# A nanobody on the loops of a type 1 copper domain

## The surface the binder covers

The nanobody covers a patch built mostly from loops on a Bacteroidota blue (type 1) copper domain, a fold best known for carrying electrons. The patch mixes oily side chains with charged ones. These effects are computed, not measured: both the structures and the rankings come from predictions of how the two proteins meet. Residues are numbered sequentially along each chain shown.

Target, blue (type 1) copper domain: MLNVWVWGLFLPLIFRGYNPGTESKAPKIYTVEIREMKFVPAEIRVNKGDTIVWVNRDMVAHNVTEEKSKAWASPLLPVGKSWKMVASKNSAYFCSLHPVMKGRIAVQ

Starting nanobody: QVQLQESGGGLVQAGDSLRLSCAASGRTSSIIAMGWFRQAPGKEREFVAGIELSSGITHYADFVKGRFTISRDNVKNTVYLQMNSLKPEDTAVYYCAALAPISPRDPGDLKRYWGQGTQVTVSS

Structure prediction before any mutation:
Amino acid sequence: MLNVWVWGLFLPLIFRGYNPGTESKAPKIYTVEIREMKFVPAEIRVNKGDTIVWVNRDMVAHNVTEEKSKAWASPLLPVGKSWKMVASKNSAYFCSLHPVMKGRIAVQ
Amino acid sequence: QVQLQESGGGLVQAGDSLRLSCAASGRTSSIIAMGWFRQAPGKEREFVAGIELSSGITHYADFVKGRFTISRDNVKNTVYLQMNSLKPEDTAVYYCAALAPISPRDPGDLKRYWGQGTQVTVSS
């Protein structure tokens, strides 16, 4: 099989000569609740590579949309649904259905 | 303020149907959504179904799986929960809830208003 030949040559060299200990801990998961027309908490501090989960615990549909350039957006989140994203950089976001709802991700 | 009064709870057999009603009074014109939550003994209150009053959009918890239907009466400030194919695990106190501004002059400061609850008991 072609994959066996390629994998065998690359894998030993990468793992034997490399120390992956530069990453001190596994990525974490943070939860932001959406309730009473607010993101709770409105601001979170996370590390690059951490996961953020938005859970709609309100009584109306919402979304999560990056504000500056619309670089990312969730689908519509009906009540009880969630969406997750990996944090990469500082972001301000809002609900495009309810623009007064603001939130912020601070990446450290 | 908003006041909510539930009715229609009771004791039924597994597989039966039941219809809950919730009448809203007070500052009802400011309500943006109404719905139902339930609380079984020793558990936290959980969302069941809701309706957004301006758009008519409905929402259902996953455990509902098409068994319950929320609706509203255009003439009254009343929402209904039609519960079909009831199971013993549906046994709970069912609470009506309304999402509305605390003040009509501050629409961004919202609160969930609650009714007193109505008991639904489903025996096997």

In the starting model, target Met59 was the center of the patch. Ala33 in the binder's CDR1, framework Phe37, and Ala97, Leu99 and Arg112 in CDR3 all lay against it. Leu110 covered target Met37, while Arg112 also paired with target Glu36. On another side, CDR2 residues Glu52 and His59 and framework Phe47 met the stretch from Val60 to Ala61 and the nearby Pro78 and Val79. Asp62 formed a salt bridge with target Lys81.

## The CDR3 loop over Met59 and Lys38

The first candidate carried the swap Leu99 to Phe in CDR3. After it, the binder was predicted to hold on to the target far more loosely than the working design did. Leu99 had rested against target Glu36 and Met59; with Phe there, the model no longer settled on a reliable placement. A likely reason is size, since the bulkier aromatic ring may not fit where Leu did.

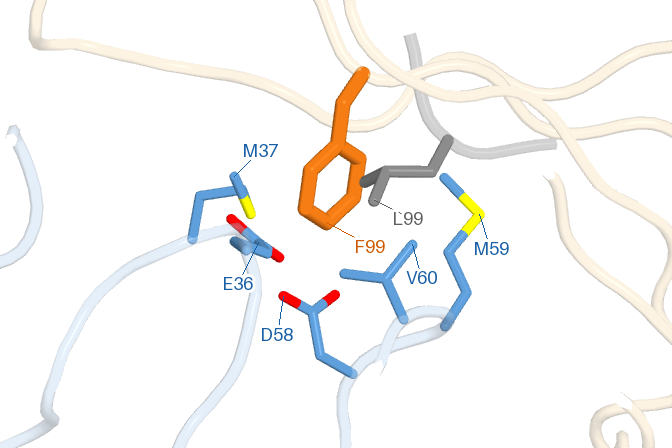
Close-up of Leu99 to Phe, with the old side chain gray, the new one orange, and target residues Glu36, Met37, Asp58, Met59 and Val60 blue. Throughout, dashed lines are the polar contacts of just the one model drawn; the discussion ignores those that don't recur across predictions.

The next candidate was Asp109 to Gly, also in CDR3. Benchmarked against the working design, it was predicted to rank lower for binding. Asp109 had made only slight contact with target Lys38, and Gly made none that lasted. Contacts elsewhere went too: Ala33 with Met59, Glu52 with the backbone of Ala61, and His59 with Pro78. Gly has no side chain to offer Lys38, which may be part of the cause.

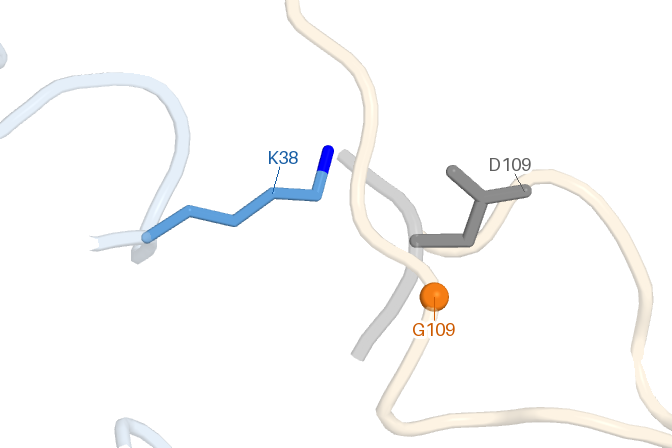
Close-up of Asp109 to Gly, with target residue Lys38.

## The CDR2 glutamate beside Val60

Attention then passed to CDR2, with Glu52 to Trp. Predicted binding was far worse than that of the working design. The Glu52 side chain had rested on target Val60 and hydrogen-bonded to the backbone of Ala61. With Trp, no dependable pose emerged. Trp is much larger and carries no negative charge, and either change could be to blame.

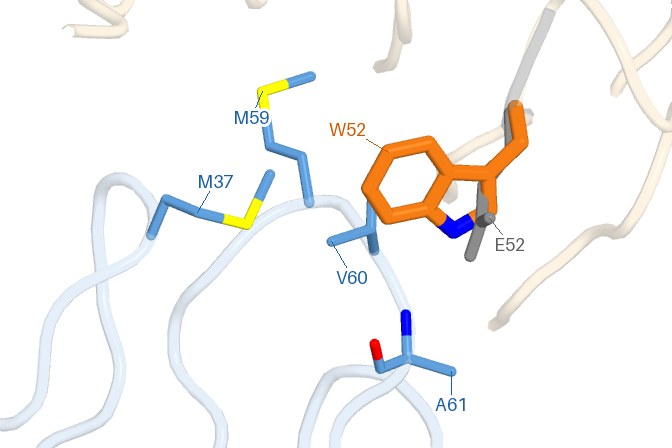
Close-up of Glu52 to Trp, the variant laid onto the earlier design's pose, with target residues Met37, Met59, Val60 and Ala61.

A smaller, polar replacement followed at the same position: Glu52 to Asn. This variant was also predicted to lose a great deal of affinity, and again the model could not place the binder with confidence. Asn can still hydrogen-bond, but it is shorter than Glu and uncharged. Bulk alone therefore cannot account for both results at this position.

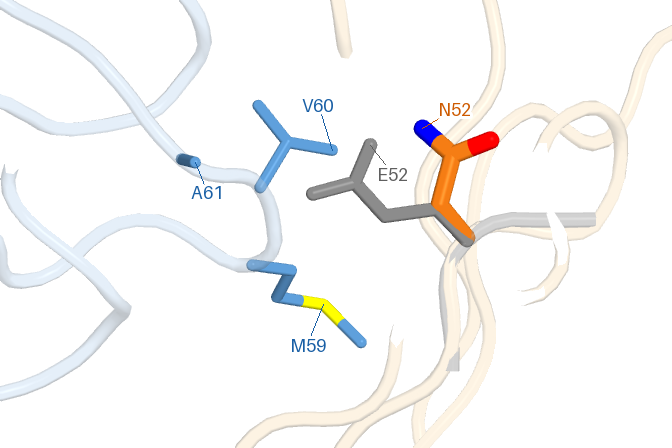
Close-up of Glu52 to Asn, the variant laid onto the earlier design's pose, with target residues Met59, Val60 and Ala61.

## CDR1 at the edge of the patch

In CDR1, the candidate was Ile32 to Lys. According to the structural model, it increased binding to the target, and it became the working design. Ile32 had only grazed target Met37 and Val60, and Lys32 made no lasting contact of its own. Around it, Phe47 gained contact with Met59, and the backbone of Leu110 gained a hydrogen bond to Lys38. Ala33 left Met59, Glu52 lost its bond to Ala61, and His59 left Pro78. This mixed exchange does not clearly explain the predicted gain.

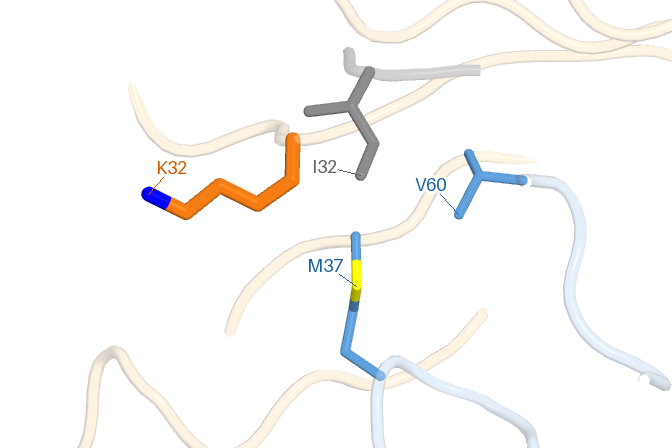
Close-up of Ile32 to Lys, with target residues Met37 and Val60.

With Lys32 in place, the next candidate was Gly35 to Phe, at the end of CDR1. After this swap, the binder was predicted to hold on far more loosely than the working design. Gly35 had lightly touched target Met59; with Phe, the model lost its confident placement. The large ring probably had too little room at a position that had held no side chain.

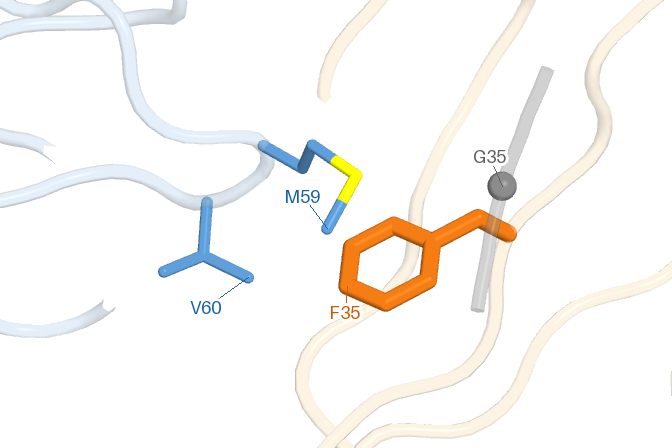
Close-up of Gly35 to Phe, with target residues Met59 and Val60.

## CDR3 again, now with Lys32

Leu99 to Phe was tried once more, this time alongside Lys32. Benchmarked against the working design, it was predicted to rank far lower for binding. Leu99 still lay against target Glu36 and Met59, and Phe again left the model without a trustworthy pose. The change in CDR1 had not made the larger ring acceptable.

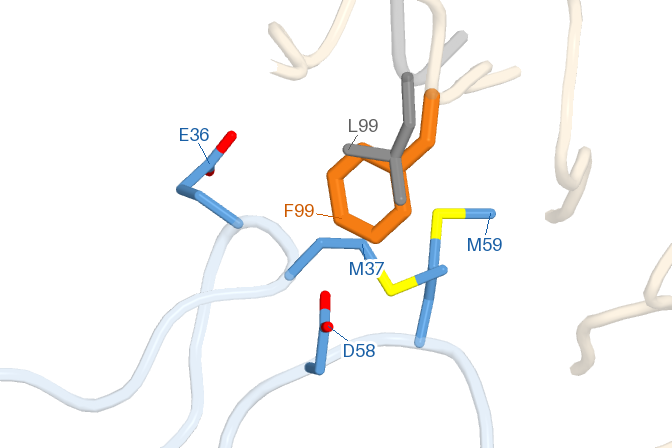
Close-up of Leu99 to Phe in the Lys32 background, with target residues Glu36, Met37, Asp58 and Met59.

Asp109 to Asn came next. Predicted binding was on par with that of the working design, which stayed as it was. Asp109 now formed a salt bridge with target Lys38, whereas Asn109 kept only a light contact. Asn is nearly the same size as Asp and still polar, so the negative charge itself seems to add little here.

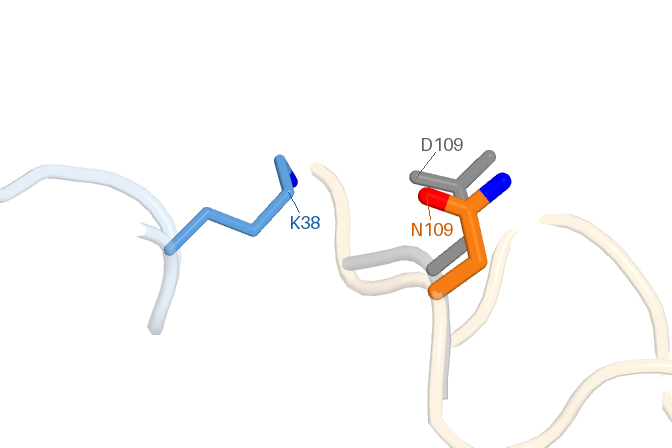
Close-up of Asp109 to Asn, with target residue Lys38.

The swap Ala97 to Leu enlarged a small CDR3 side chain. This variant was predicted to lose affinity. Both Ala97 and Leu97 lay against target Met59, and the variant even gained contact between Ala33 and Met59 and a salt bridge from Arg112 to Glu36. The contacts therefore do not explain the loss; crowding by the larger side chain is possible, but unproven.

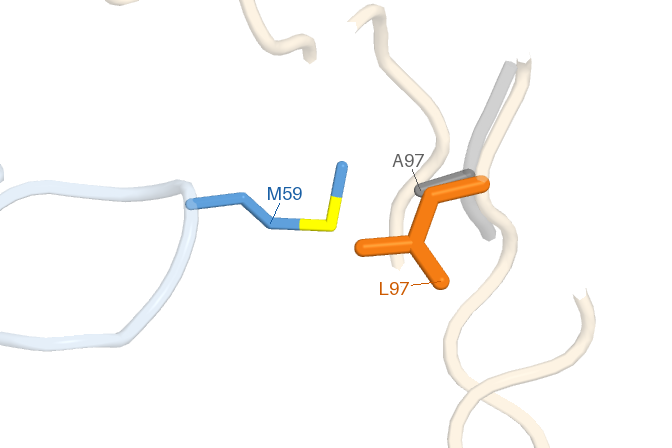
Close-up of Ala97 to Leu, with target residue Met59.

## Glu52 and Asp109 compared with close relatives

Glu52 to Gln was the gentlest replacement at this CDR2 position, close in size and still polar. According to the structural model, it nonetheless decreased binding to the target by a large margin. Glu52 had been resting on Val60, and with Gln no reliable pose was found. Trp, Asn and Gln differ in size but all lack the negative charge, which suggests that the charge matters, though no contact shows what it answers on the target.

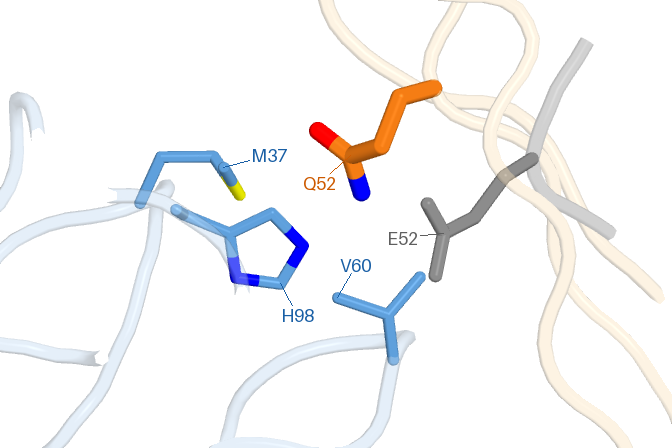
Close-up of Glu52 to Gln, with target residues Met37, Val60 and His98.

At the CDR3 position facing Lys38, the candidate was Asp109 to Ser. After the swap, the binder was predicted to hold on more loosely than the working design. The salt bridge to Lys38 disappeared, Ser made no lasting contact, and the backbone hydrogen bond from Leu110 to Lys38 went as well. Ser is polar but shorter than Asp or Asn, so reach may count for more than charge.

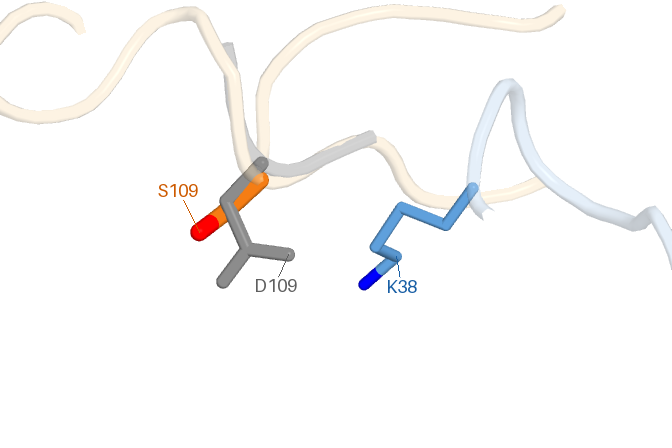
Close-up of Asp109 to Ser, with target residue Lys38.

## The end of CDR3 against Glu36 and Asp58

Arg112 to Tyr changed a long, charged side chain near the end of CDR3. Benchmarked against the working design, it was predicted to rank higher for binding, and it was carried forward. The Arg112 side chain had hydrogen-bonded to the backbone of target Arg57, while its own backbone bonded to Glu36. Tyr112 instead lay across Glu36, Met37, Asp58 and Met59 and hydrogen-bonded to Asp58.

The whole pose shifted. Framework Glu44 now met target Arg35 through contact and a salt bridge, and the binder's Arg45 paired with Glu36. In exchange, Glu52 and His59 left Val60, and His59 lost its bond to the backbone of Ala61. Tyr offers both an aromatic face and a polar group, which plausibly suits this mixed surface, but its own share cannot be separated from that of the shift.

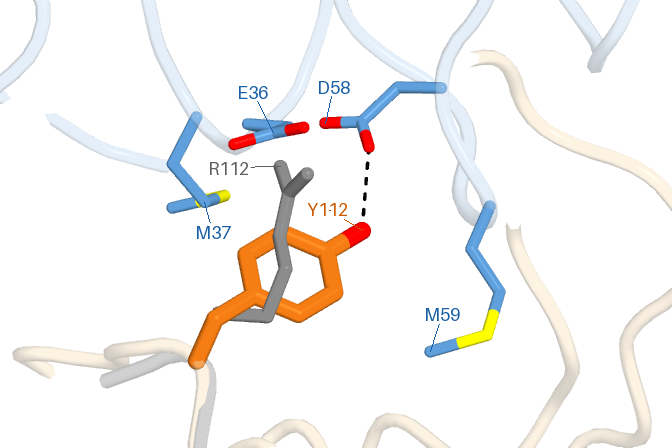
Close-up of Arg112 to Tyr, the old binder laid onto the new pose, with target residues Glu36, Met37, Asp58 and Met59.

## CDR2 and CDR1 in the shifted pose

With Tyr112 in place, Ser55 to Gly was tried in CDR2. Predicted binding was on par with that of the working design, which did not change. Neither Ser55 nor Gly55 had a lasting target contact, so there was little to gain or lose.

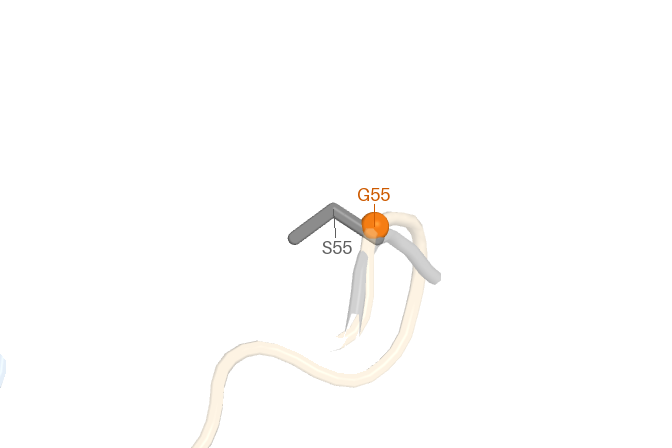
Close-up of Ser55 to Gly, with no target residue close enough to be drawn.

Gly35 to Pro returned to the end of CDR1. This variant was predicted to lose a great deal of affinity. Pro35 did rest on target Met59, which Gly35 had only brushed, but Phe37 left Met59 and Glu44 lost both its contact and its salt bridge with Arg35. Pro is bulkier and stiffer than Gly, and may have disturbed the neighboring framework.

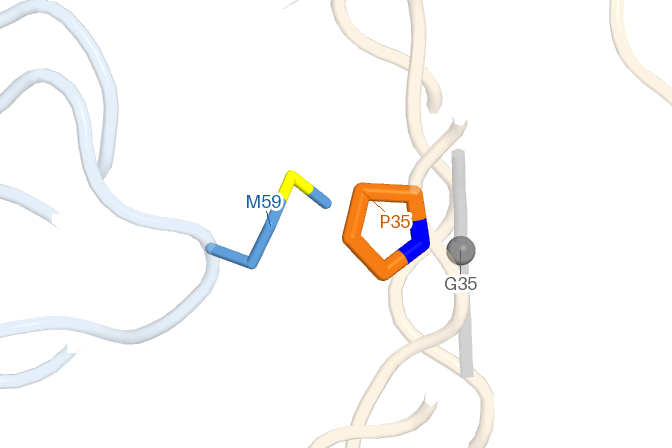
Close-up of Gly35 to Pro, with target residue Met59.

In CDR2, the candidate was Ile57 to Thr. According to the structural model, it left binding to the target essentially unaffected, and the working design stood. Neither side chain made steady contact with the target, in keeping with a position outside the interface.

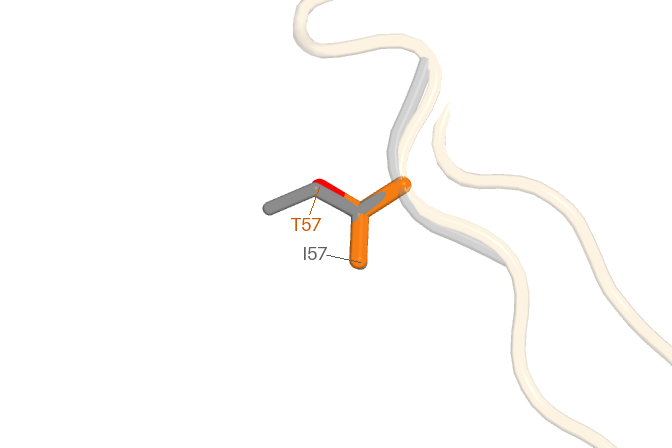
Close-up of Ile57 to Thr, the old binder laid onto the new pose, with no target residue close enough to be drawn.

Lys32 to Ile restored the original CDR1 residue beside Tyr112. After this swap, the binder was predicted to hold on about as tightly as the working design, which kept Lys32. Neither residue made a steady contact in this pose, so the earlier predicted advantage of Lys did not reappear here.

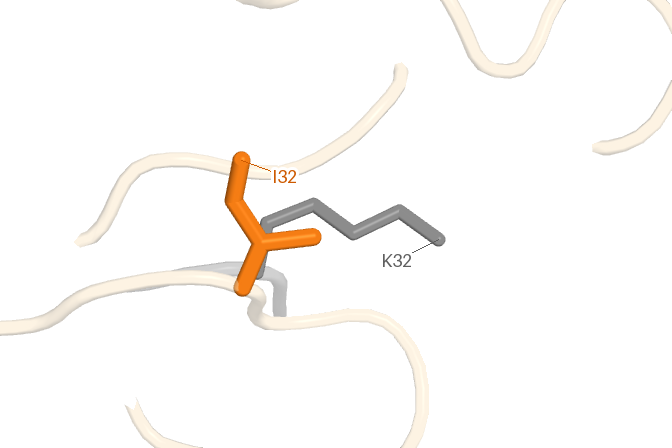
Close-up of Lys32 to Ile, with no target residue close enough to be drawn.

## The overall best and what this surface wants

The best design overall carried Lys32 and Tyr112, and was predicted to bind far better than the start.

Final nanobody: QVQLQESGGGLVQAGDSLRLSCAASGRTSSIKAMGWFRQAPGKEREFVAGIELSSGITHYADFVKGRFTISRDNVKNTVYLQMNSLKPEDTAVYYCAALAPISPRDPGDLKYYWGQGTQVTVSS

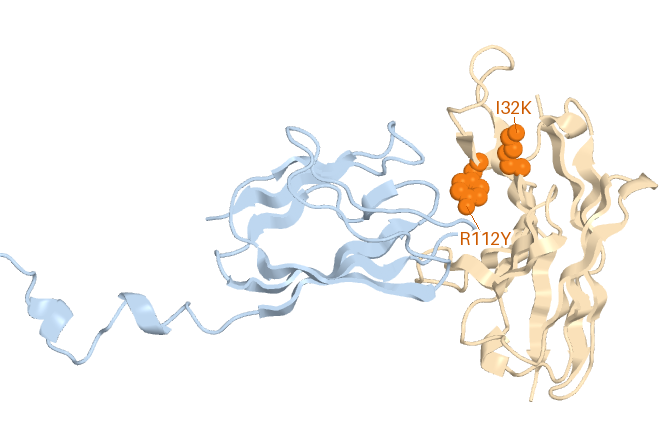
The whole final complex, with the target pale blue, the binder pale orange, and the side chains that differ from the start shown as orange spheres.

The predictions favor a binder that covers Met59 with oily side chains and meets the charges around it. In the final model, Ala33, Phe37 and Phe47 lie on Met59, and Leu99 on Met37 and Val60. The binder's Glu44 and Arg45 pair with target Arg35 and Glu36.

Position 112 favors Tyr over Arg, with the caution that the pose moved too. Position 99 favors Leu over Phe, and position 97 favors Ala over Leu. Position 35 favors Gly, since both Phe and Pro were predicted to fare far worse. Position 109 favors Asp or Asn, which can reach Lys38, over Gly or Ser.

At position 52, the predictions favor keeping Glu: every uncharged replacement ranked far lower, though all were tested before Tyr112 shifted the pose. Lys32 brought a predicted gain only in the original setting, so it is a weak rule. Positions 55 and 57 tolerated the swaps tried, and look like poor places to seek a further predicted gain.